# Substitutions in a minibinder against a cytochrome P450 2U1-like protein

The starting design is a 64-residue minibinder that lays two helices and a short strand against a cytochrome P450 2U1-like protein from Haliotis rubra. All structures and binding effects here come from computation, and none has been measured.

Target: MQGFSSRLSLENNGVENLVSVIVDLFGAGTVTTATIILWTLVYLLHNPDVQEKCFQEIKENIGQSRLPSMKDKINVPYVEATIMEVLRRADIVPTSLPHTVPHDVQFRGYTFPKGVPVIVMLDSVLQDPDVWGDPDNFRPDRFLDDTGKIVKKEEFIPFSLGRRVCLGESMARMELFLFLTTMIQRFKFVPVDGQMPSLDAIIGLTYSPKPFLVKAIPRM

Starting binder: DSDEEEKLEEAAAEYLEATAKLQEEEETGEVSEESVRAWMKAMFRWLKAATGENTFKLEFEPAQ

Computed backbone of the complex, before any changes:
Amino acid sequence: MQGFSSRLSLENNGVENLVSVIVDLFGAGTVTTATIILWTLVYLLHNPDVQEKCFQEIKENIGQSRLPSMKDKINVPYVEATIMEVLRRADIVPTSLPHTVPHDVQFRGYTFPKGVPVIVMLDSVLQDPDVWGDPDNFRPDRFLDDTGKIVKKEEFIPFSLGRRVCLGESMARMELFLFLTTMIQRFKFVPVDGQMPSLDAIIGLTYSPKPFLVKAIPRM
Amino acid sequence: DSDEEEKLEEAAAEYLEATAKLQEEEETGEVSEESVRAWMKAMFRWLKAATGENTFKLEFEPAQ
């Protein structure tokens, strides 16, 4: 009668904890979300200063005695900016998964009819040097203002398609927040024997990392 | 492919169980290092099942 499955069914607040994130991963986008998590590890290995800054922000604003939740997101803007920079830089899906809109939507002079699948060309927007200046650099600070708060970038789509955003990417960002924050809260990730992973991608339906090694060192 | 789907389902179930254990410990006031390590291992096994068995290798070191 009592078991992990029955406890997991009782955790039903959807967007605020790891159980609801894992249930959503079984639904759609599993390979895409998993690939983004792997790229996050690659970029953290290449940018130990970014990883350490994320850790200090987590330690100061969440602590280490409880798991992060989505309520913590507002208090860790550098972690959020790091997630945004991974999504921007990794270019994991050159087109988004198809989405539908709940109403007719106007975007850049086009009408997207209700119920019609929409595919977003993410790489053409996320890597444009006229928009970003230095698109090849991995620097989360590009998403923060002088006060350390998130700066909304119009070109960081998909959230600009009216009042209903593409839910698949929004779910992936929530999943990345919970995974990244928990991983860094508990572990420091470093290269194995100084072996840095490649930043080059294996090209297929997604752009995925080449095989790599990673070491996890407890922070407590 | 049906073998790969079964492996993914098994890895996801282990990850869900490890996550529930962490949440149970949080509710009682103390999250153990053993449960966090088990959770991380289960998550990385799921990552391998979802992206391919040879995508990465994770090594854990003991705390001091």
């Amino acid at each position: 009668m009592q078991g992990f499955s029955s406890r997991l069914s009782l955790e039903n607040n959807g967007v605020e904890n790891l159980v609801s994130v894992i249930v959503d991963l079984f639904g759609a986008g599993t390979v895409t979300t998993a690939t983004i998590i792997l790229w996050t590890l690659v970029y953290l290995l290449h940018n130990p200063d970014v990883q350490e800054k994320c850790f200090q922000e987590i330690k100061e604003n969440i602590g280490q005695s409880r798991l992060p939740s989505m309520k913590d997101k507002i208090n860790v803007p550098y972690v959020e900016a790091t997630i945004m920079e991974v999504l921007r830089r990794a270019d994991i899906v050159p087109t988004s998964l198809p989405h539908t809109v709940p109403h007719d939507v106007q975007f850049r002079g086009y009408t997207f009819p209700k119920g019609v699948p929409v595919i977003v060309m993410l790489d053409s927007v996320l890597q444009d040097p006229d928009v970003w200046g230095d698109p090849d650099n991995f620097r989360p600070d590009r998403f923060l203002d002088d006060t350390g708060k998130i700066v909304k970038k119009e070109e960081f789509i998909p959230f600009s398609l009216g009042r209903r955003v593409c839910l698949g990417e929004s779910m992936a960002r929530m999943e990345l927040f919970l995974f990244l924050t928990t991983m860094i809260q508990r572990f420091k990730f470093v290269p194995v024997d100084g072996q840095m992973p490649s930043l080059d991608a294996i090209i297929g339906l997604t752009y995925s990392p080449k095989p790599f090694l990673v070491k996890a060192i407890p922070r407590m | 492919d049906s073998d790969e789907e079964e492996k993914l389902e098994e890895a996801a179930a282990e990850y869900l169980e490890a996550t529930a254990k962490l949440q149970e410990e949080e509710e009682t006031g103390e999250v153990s290092e053993e449960s966090v390590r088990a959770w991380m291992k289960a998550m990385f096994r799921w990552l391998k099942a979802a992206t391919g068995e040879n995508t990465f290798k994770l090594e854990f070191e003991p705390a001091q």

The binder's first helix runs along target Val19, Ile22 and Phe26 and reaches the loop at Leu67. The second covers a largely hydrophobic surface that includes target Ala34, Ile37, Phe179 and Met183. Binder residues 55 to 61 pair with a target strand through backbone hydrogen bonds to Phe212, Val214 and Ala216.

Each mutant is compared with the parent sequence, the best design so far. Substitutions are always in the binder.

## p.Gln23Glu

Gln23, in the first helix, grazes target Asn17, Val19 and Leu67. With glutamate, predicted affinity is about the same, and the parent sequence stays. Glu23 rests against target Val19, while binder Met43 loses target Phe179, so gain and loss may cancel.

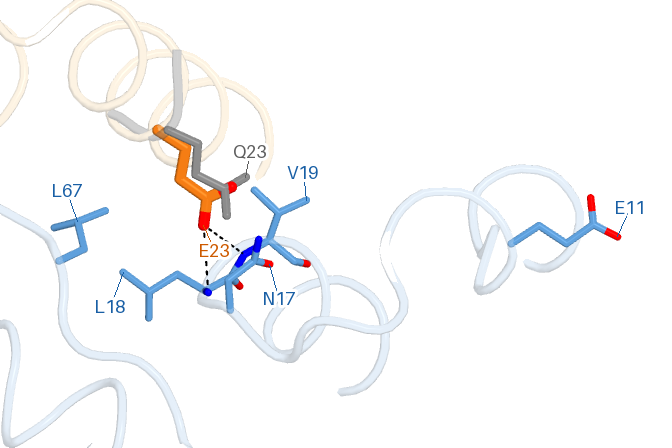
The p.Gln23Glu site with target Asn17, Val19 and Leu67; the old side chain is gray, the new one orange and target residues blue. Only one of the repeated predictions is pictured each time, with dashes for its possible hydrogen bonds; the text counts only contacts that most of the models share.

## p.Leu47Pro

Leu47, in the second helix, sits against target Ala34 and Ile37. Proline is expected to hurt and is not kept. The mutant cannot be placed reliably, so its contacts are unknown. Proline lacks a backbone amide hydrogen and probably disrupts the helix.

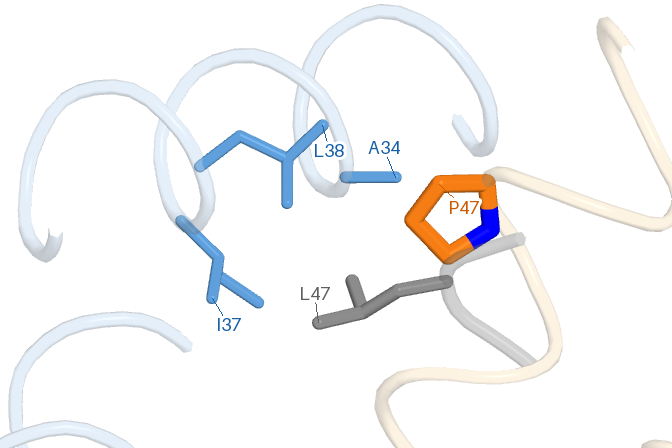
The p.Leu47Pro mutant overlaid on the earlier pose, beside target Ala34, Ile37 and Leu38.

## p.Phe44Arg

Phe44, also in the second helix, contacts target Leu41. The arginine mutant scores level with the parent sequence and is set aside. Arg44 finds no stable partner, but binder Glu9, Tyr15 and Trp39 pick up target Phe26, Leu25 and Met183, respectively, which may compensate.

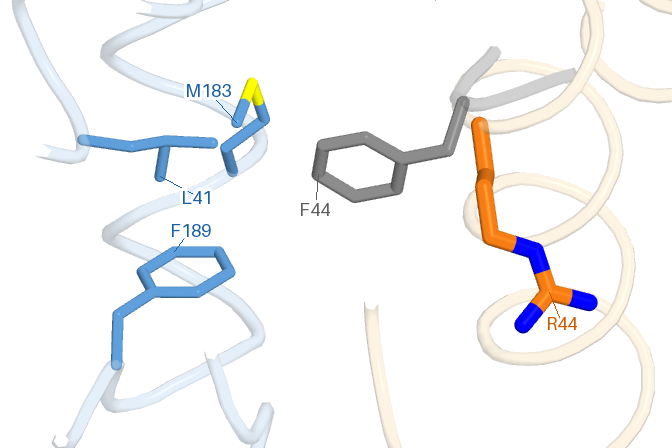
The p.Phe44Arg site with target Leu41, Met183 and Phe189.

## p.Ala63Val

Ala63, in the binder's tail, brushes target Pro218. The valine mutant is predicted to bind more weakly and is dropped. Val63 makes no lasting contact, the binder shifts, and its Glu61 loses a salt bridge to target Lys215, a plausible source of the penalty.

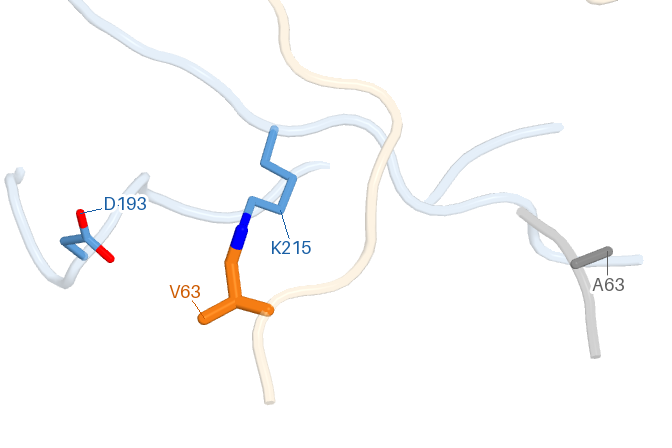
The p.Ala63Val site near target Asp193 and Lys215, with the old binder overlaid on the new pose.

## p.Leu58Tyr

Leu58, in the strand, lies against target Val214. With tyrosine, predicted affinity is much higher, and this mutant becomes the parent sequence.

Tyr58 only skims target Val214, so its own contacts do not explain the gain. Elsewhere, binder Leu8, Trp39 and Met43 gain target Thr30, Met183 and Ile37, respectively, while binder Phe44 eases off target Leu41. The larger ring may act indirectly, changing how the helices settle.

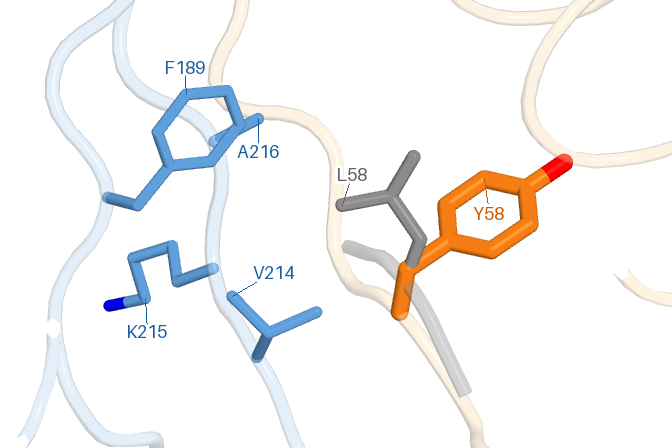
The p.Leu58Tyr site with target Phe189, Val214 and Ala216.

## p.Glu26Asn

Glu26, late in the first helix, touches target Arg66 and Leu67 and hydrogen-bonds to the latter's backbone. Asparagine is expected to help and is carried forward. Asn26 keeps the same interactions, and binder Met43 loses target Ile37, so the contacts offer no clear explanation. A short, neutral amide may cost less to desolvate against this loop than a carboxylate.

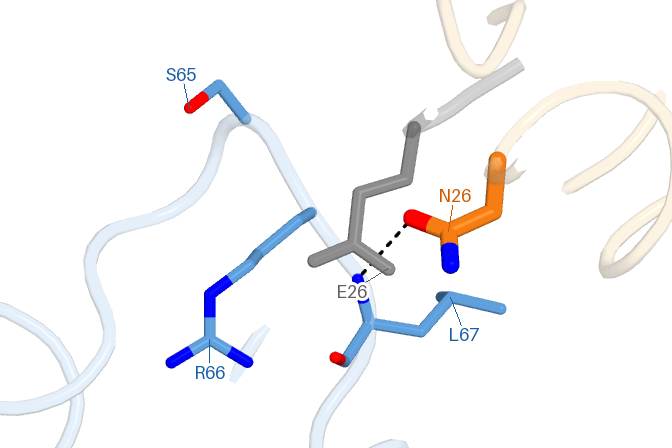
The p.Glu26Asn site with target Ser65, Arg66 and Leu67.

## p.Pro62Phe

Pro62, in the tail, lightly touches target Pro218. Phenylalanine leaves predicted affinity essentially unchanged and is not adopted. Its ring settles on target Pro218, but binder Phe60 and Glu61 lose their packing against target Phe187 and Lys215, respectively, which suggests an even trade.

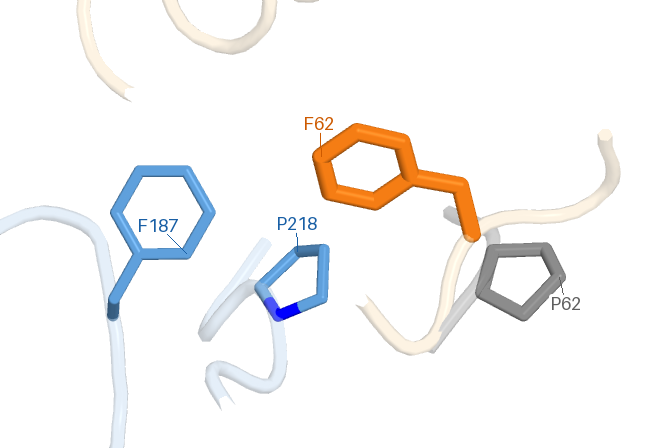
The p.Pro62Phe site with target Phe187 and Pro218.

## p.Phe44Tyr + p.Glu59Ala

Binder Phe44 now only grazes target Leu41, Phe189 and Ala216. Glu59, in the binder's strand, lies against target Val192 and Lys215 and forms backbone hydrogen bonds with Val214 and Ala216. The double mutant scores far below the parent sequence and is discarded.

Tyr44 has no consistent partner, and Ala59 keeps only the backbone bonds. Binder Tyr58 gains target Val214, but binder Met40, Leu47 and Phe60 lose target Met183, Leu38 and Ala216, respectively. Removing an acidic side chain beside a lysine could be costly, as could adding a hydroxyl near hydrophobic residues. The two effects cannot be separated here.

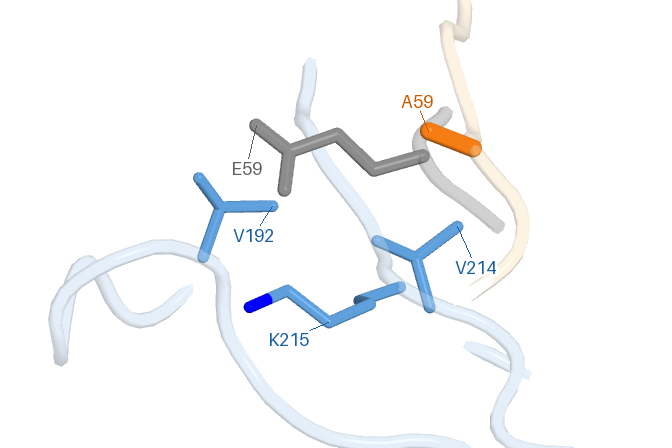
The p.Glu59Ala site with target Val192, Val214 and Lys215.

## p.Thr55Ser + p.Phe60Leu

Thr55, just before the binder's strand, shares a backbone hydrogen bond with target Phe212. Phe60, at that strand's far end, contacts target Phe187 and Ala216. This mutant is predicted to bind more tightly, and both substitutions enter the parent sequence. Ser55 and Leu60 retain the same partners, leaving the gain unexplained by contacts. Smaller side chains may let the strand fit more easily, though neither can be credited alone.

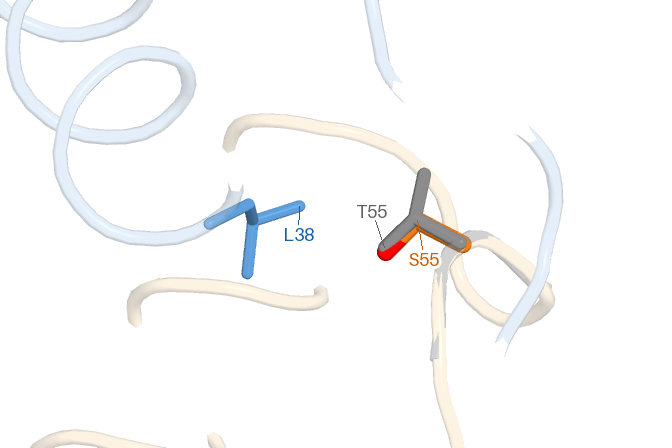
The p.Thr55Ser site with target Leu38.

## p.Val31Ile + p.Val36Ala

Val31, in the loop between the binder's helices, touches target Arg186. Val36, in the second helix, touches target Arg186 and Phe187. Together the substitutions have little predicted effect, and neither is kept. Ile31 additionally reaches target Arg66 and Leu67, while Ala36 gives up target Arg186. Binder Arg37 meets target Phe187, and binder Glu59 forms a salt bridge with target Lys215. These additions may be too peripheral to matter.

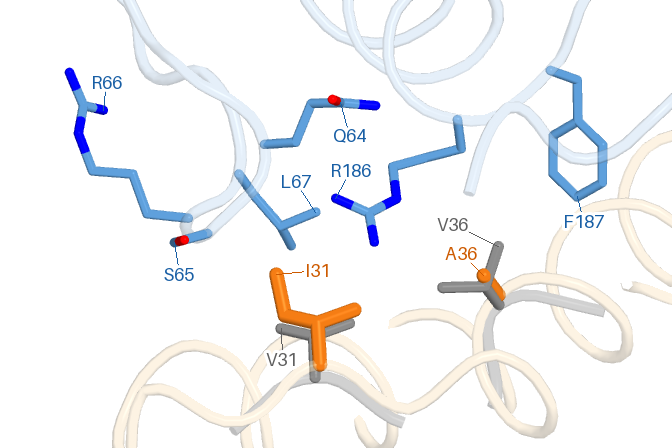
The p.Val31Ile + p.Val36Ala sites with target Arg66, Leu67, Arg186 and Phe187.

## p.Val36Ala + p.Ala63Pro

Binder Val36 rests on target Arg186 and Phe187, and binder Ala63 skims target Pro218. The mutant scores about even with the parent sequence, which stands. Both new residues keep those contacts, and binder Val31 gains target Leu67. A methyl group appears sufficient at position 36, at least in these pairings.

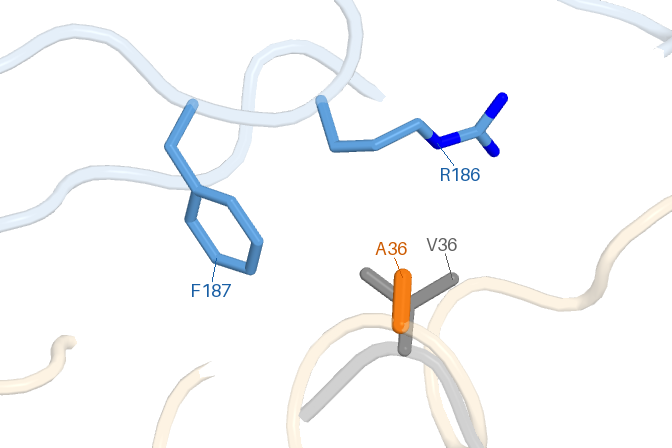
The p.Val36Ala site with target Arg186 and Phe187.

## p.Ala13Gly

Ala13, in the first helix, just reaches target Phe26. Glycine is expected neither to help nor to hurt, and is not retained. The contact remains marginal, suggesting that the methyl group contributes little.

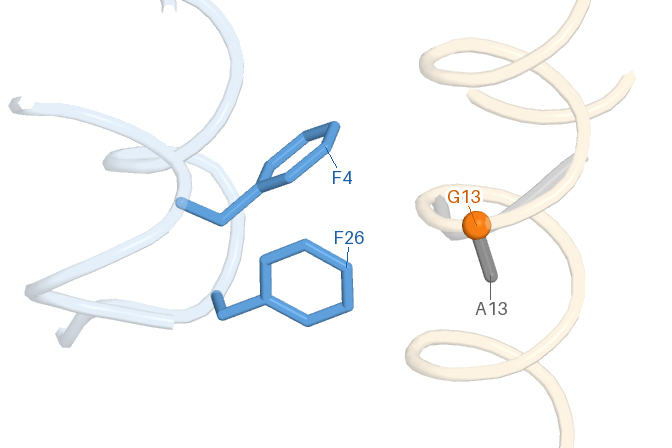
The p.Ala13Gly site with target Phe4 and Phe26.

## p.Gln23His

Gln23 now sits against target Asn17 and Val19. Predicted affinity holds steady with histidine, so glutamine stays. His23 only brushes target Asn17 and Leu67, while binder Val31 gains target Leu67. Together with the glutamate mutant, this suggests a tolerant position.

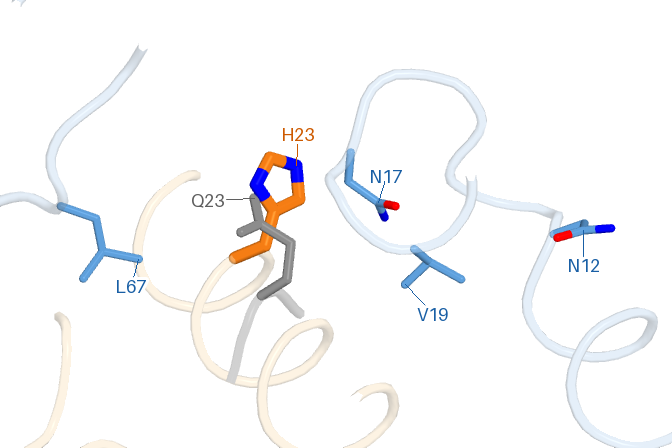
The p.Gln23His site with target Asn17, Val19 and Leu67.

## p.Val31Ile

Val31, which contacts target Arg186, now changes alone. The mutant scores much like the parent sequence and does not replace it. Ile31 again adds target Arg66 and Leu67, so wider contact from this loop seems to bring little.

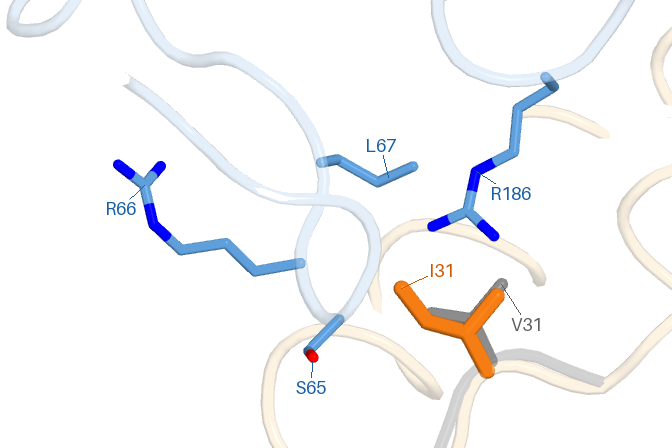
The p.Val31Ile site with target Arg66, Leu67 and Arg186.

## p.Ala12Arg

Ala12, in the first helix, lies against target Phe26. Arginine makes no clear difference to predicted affinity and is left out. Arg12 keeps that contact and hydrogen-bonds to the backbone of target Val23 and Leu25. The cost of desolvating its charge may offset these bonds.

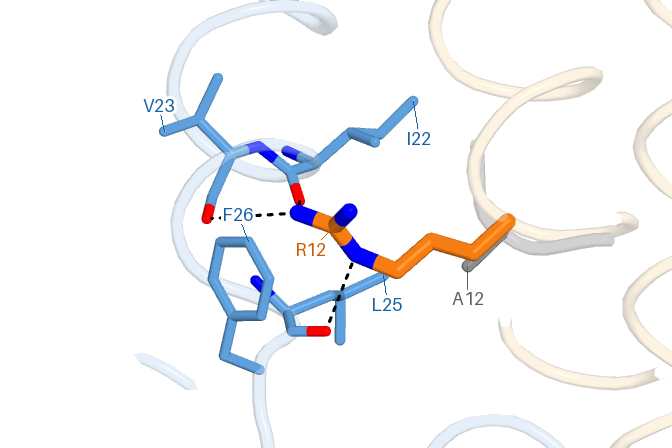
The p.Ala12Arg site with target Val23, Leu25 and Phe26.

## p.Leu16Tyr

Leu16, one helical turn along, contacts target Phe4 and Ile22. The tyrosine mutant is predicted to bind about equally well, and leucine stays. Tyr16 has the same partners, and binder Glu59 gains a salt bridge to target Lys215. The patch apparently accepts either an aliphatic or an aromatic side chain.

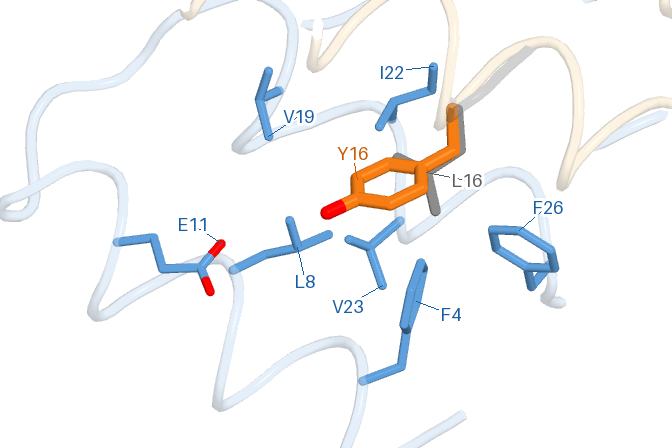
The p.Leu16Tyr site with target Phe4, Ile22 and Phe26.

## The final design and what the target favors

The best design carries p.Glu26Asn + p.Thr55Ser + p.Leu58Tyr + p.Phe60Leu. Its predicted affinity is far higher than the starting design's, and its interface is modelled with confidence.

Final binder: DSDEEEKLEEAAAEYLEATAKLQEENETGEVSEESVRAWMKAMFRWLKAATGENSFKYELEPAQ

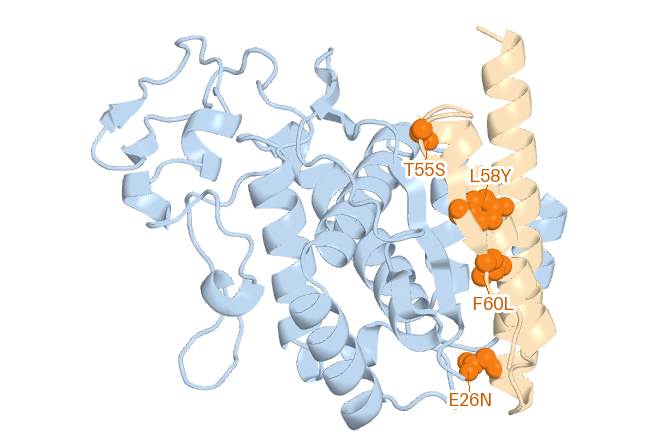
The final complex, with the target pale blue, the binder pale orange and side chains that differ from the start as orange spheres.

The predictions favor a binder with a hydrophobic helical face and a paired strand. Binder Tyr15, Leu16 and Thr19 cover the area around target Ile22. Binder Trp39, Met40, Met43, Trp46 and Leu47 supply large nonpolar side chains to the surface around target Ala34, Ile37, Phe179 and Met183. Most of these positions are unvaried, so their importance is inferred from the structure.

Along the strand, the predictions favor backbone pairing from binder positions 55, 57, 59 and 61, tyrosine over leucine at 58, and serine at 55 together with leucine at 60. Glutamates at 59 and 61 appear to suit target Lys215. At binder position 26, asparagine is preferred to glutamate for meeting the target's loop backbone.

Binder positions 12, 13, 16, 23, 31, 36 and 62 tolerate the substitutions tried without predicted benefit, even where contacts are added. The predictions argue against proline at helical position 47, valine at 63, and tyrosine at 44 combined with alanine at 59.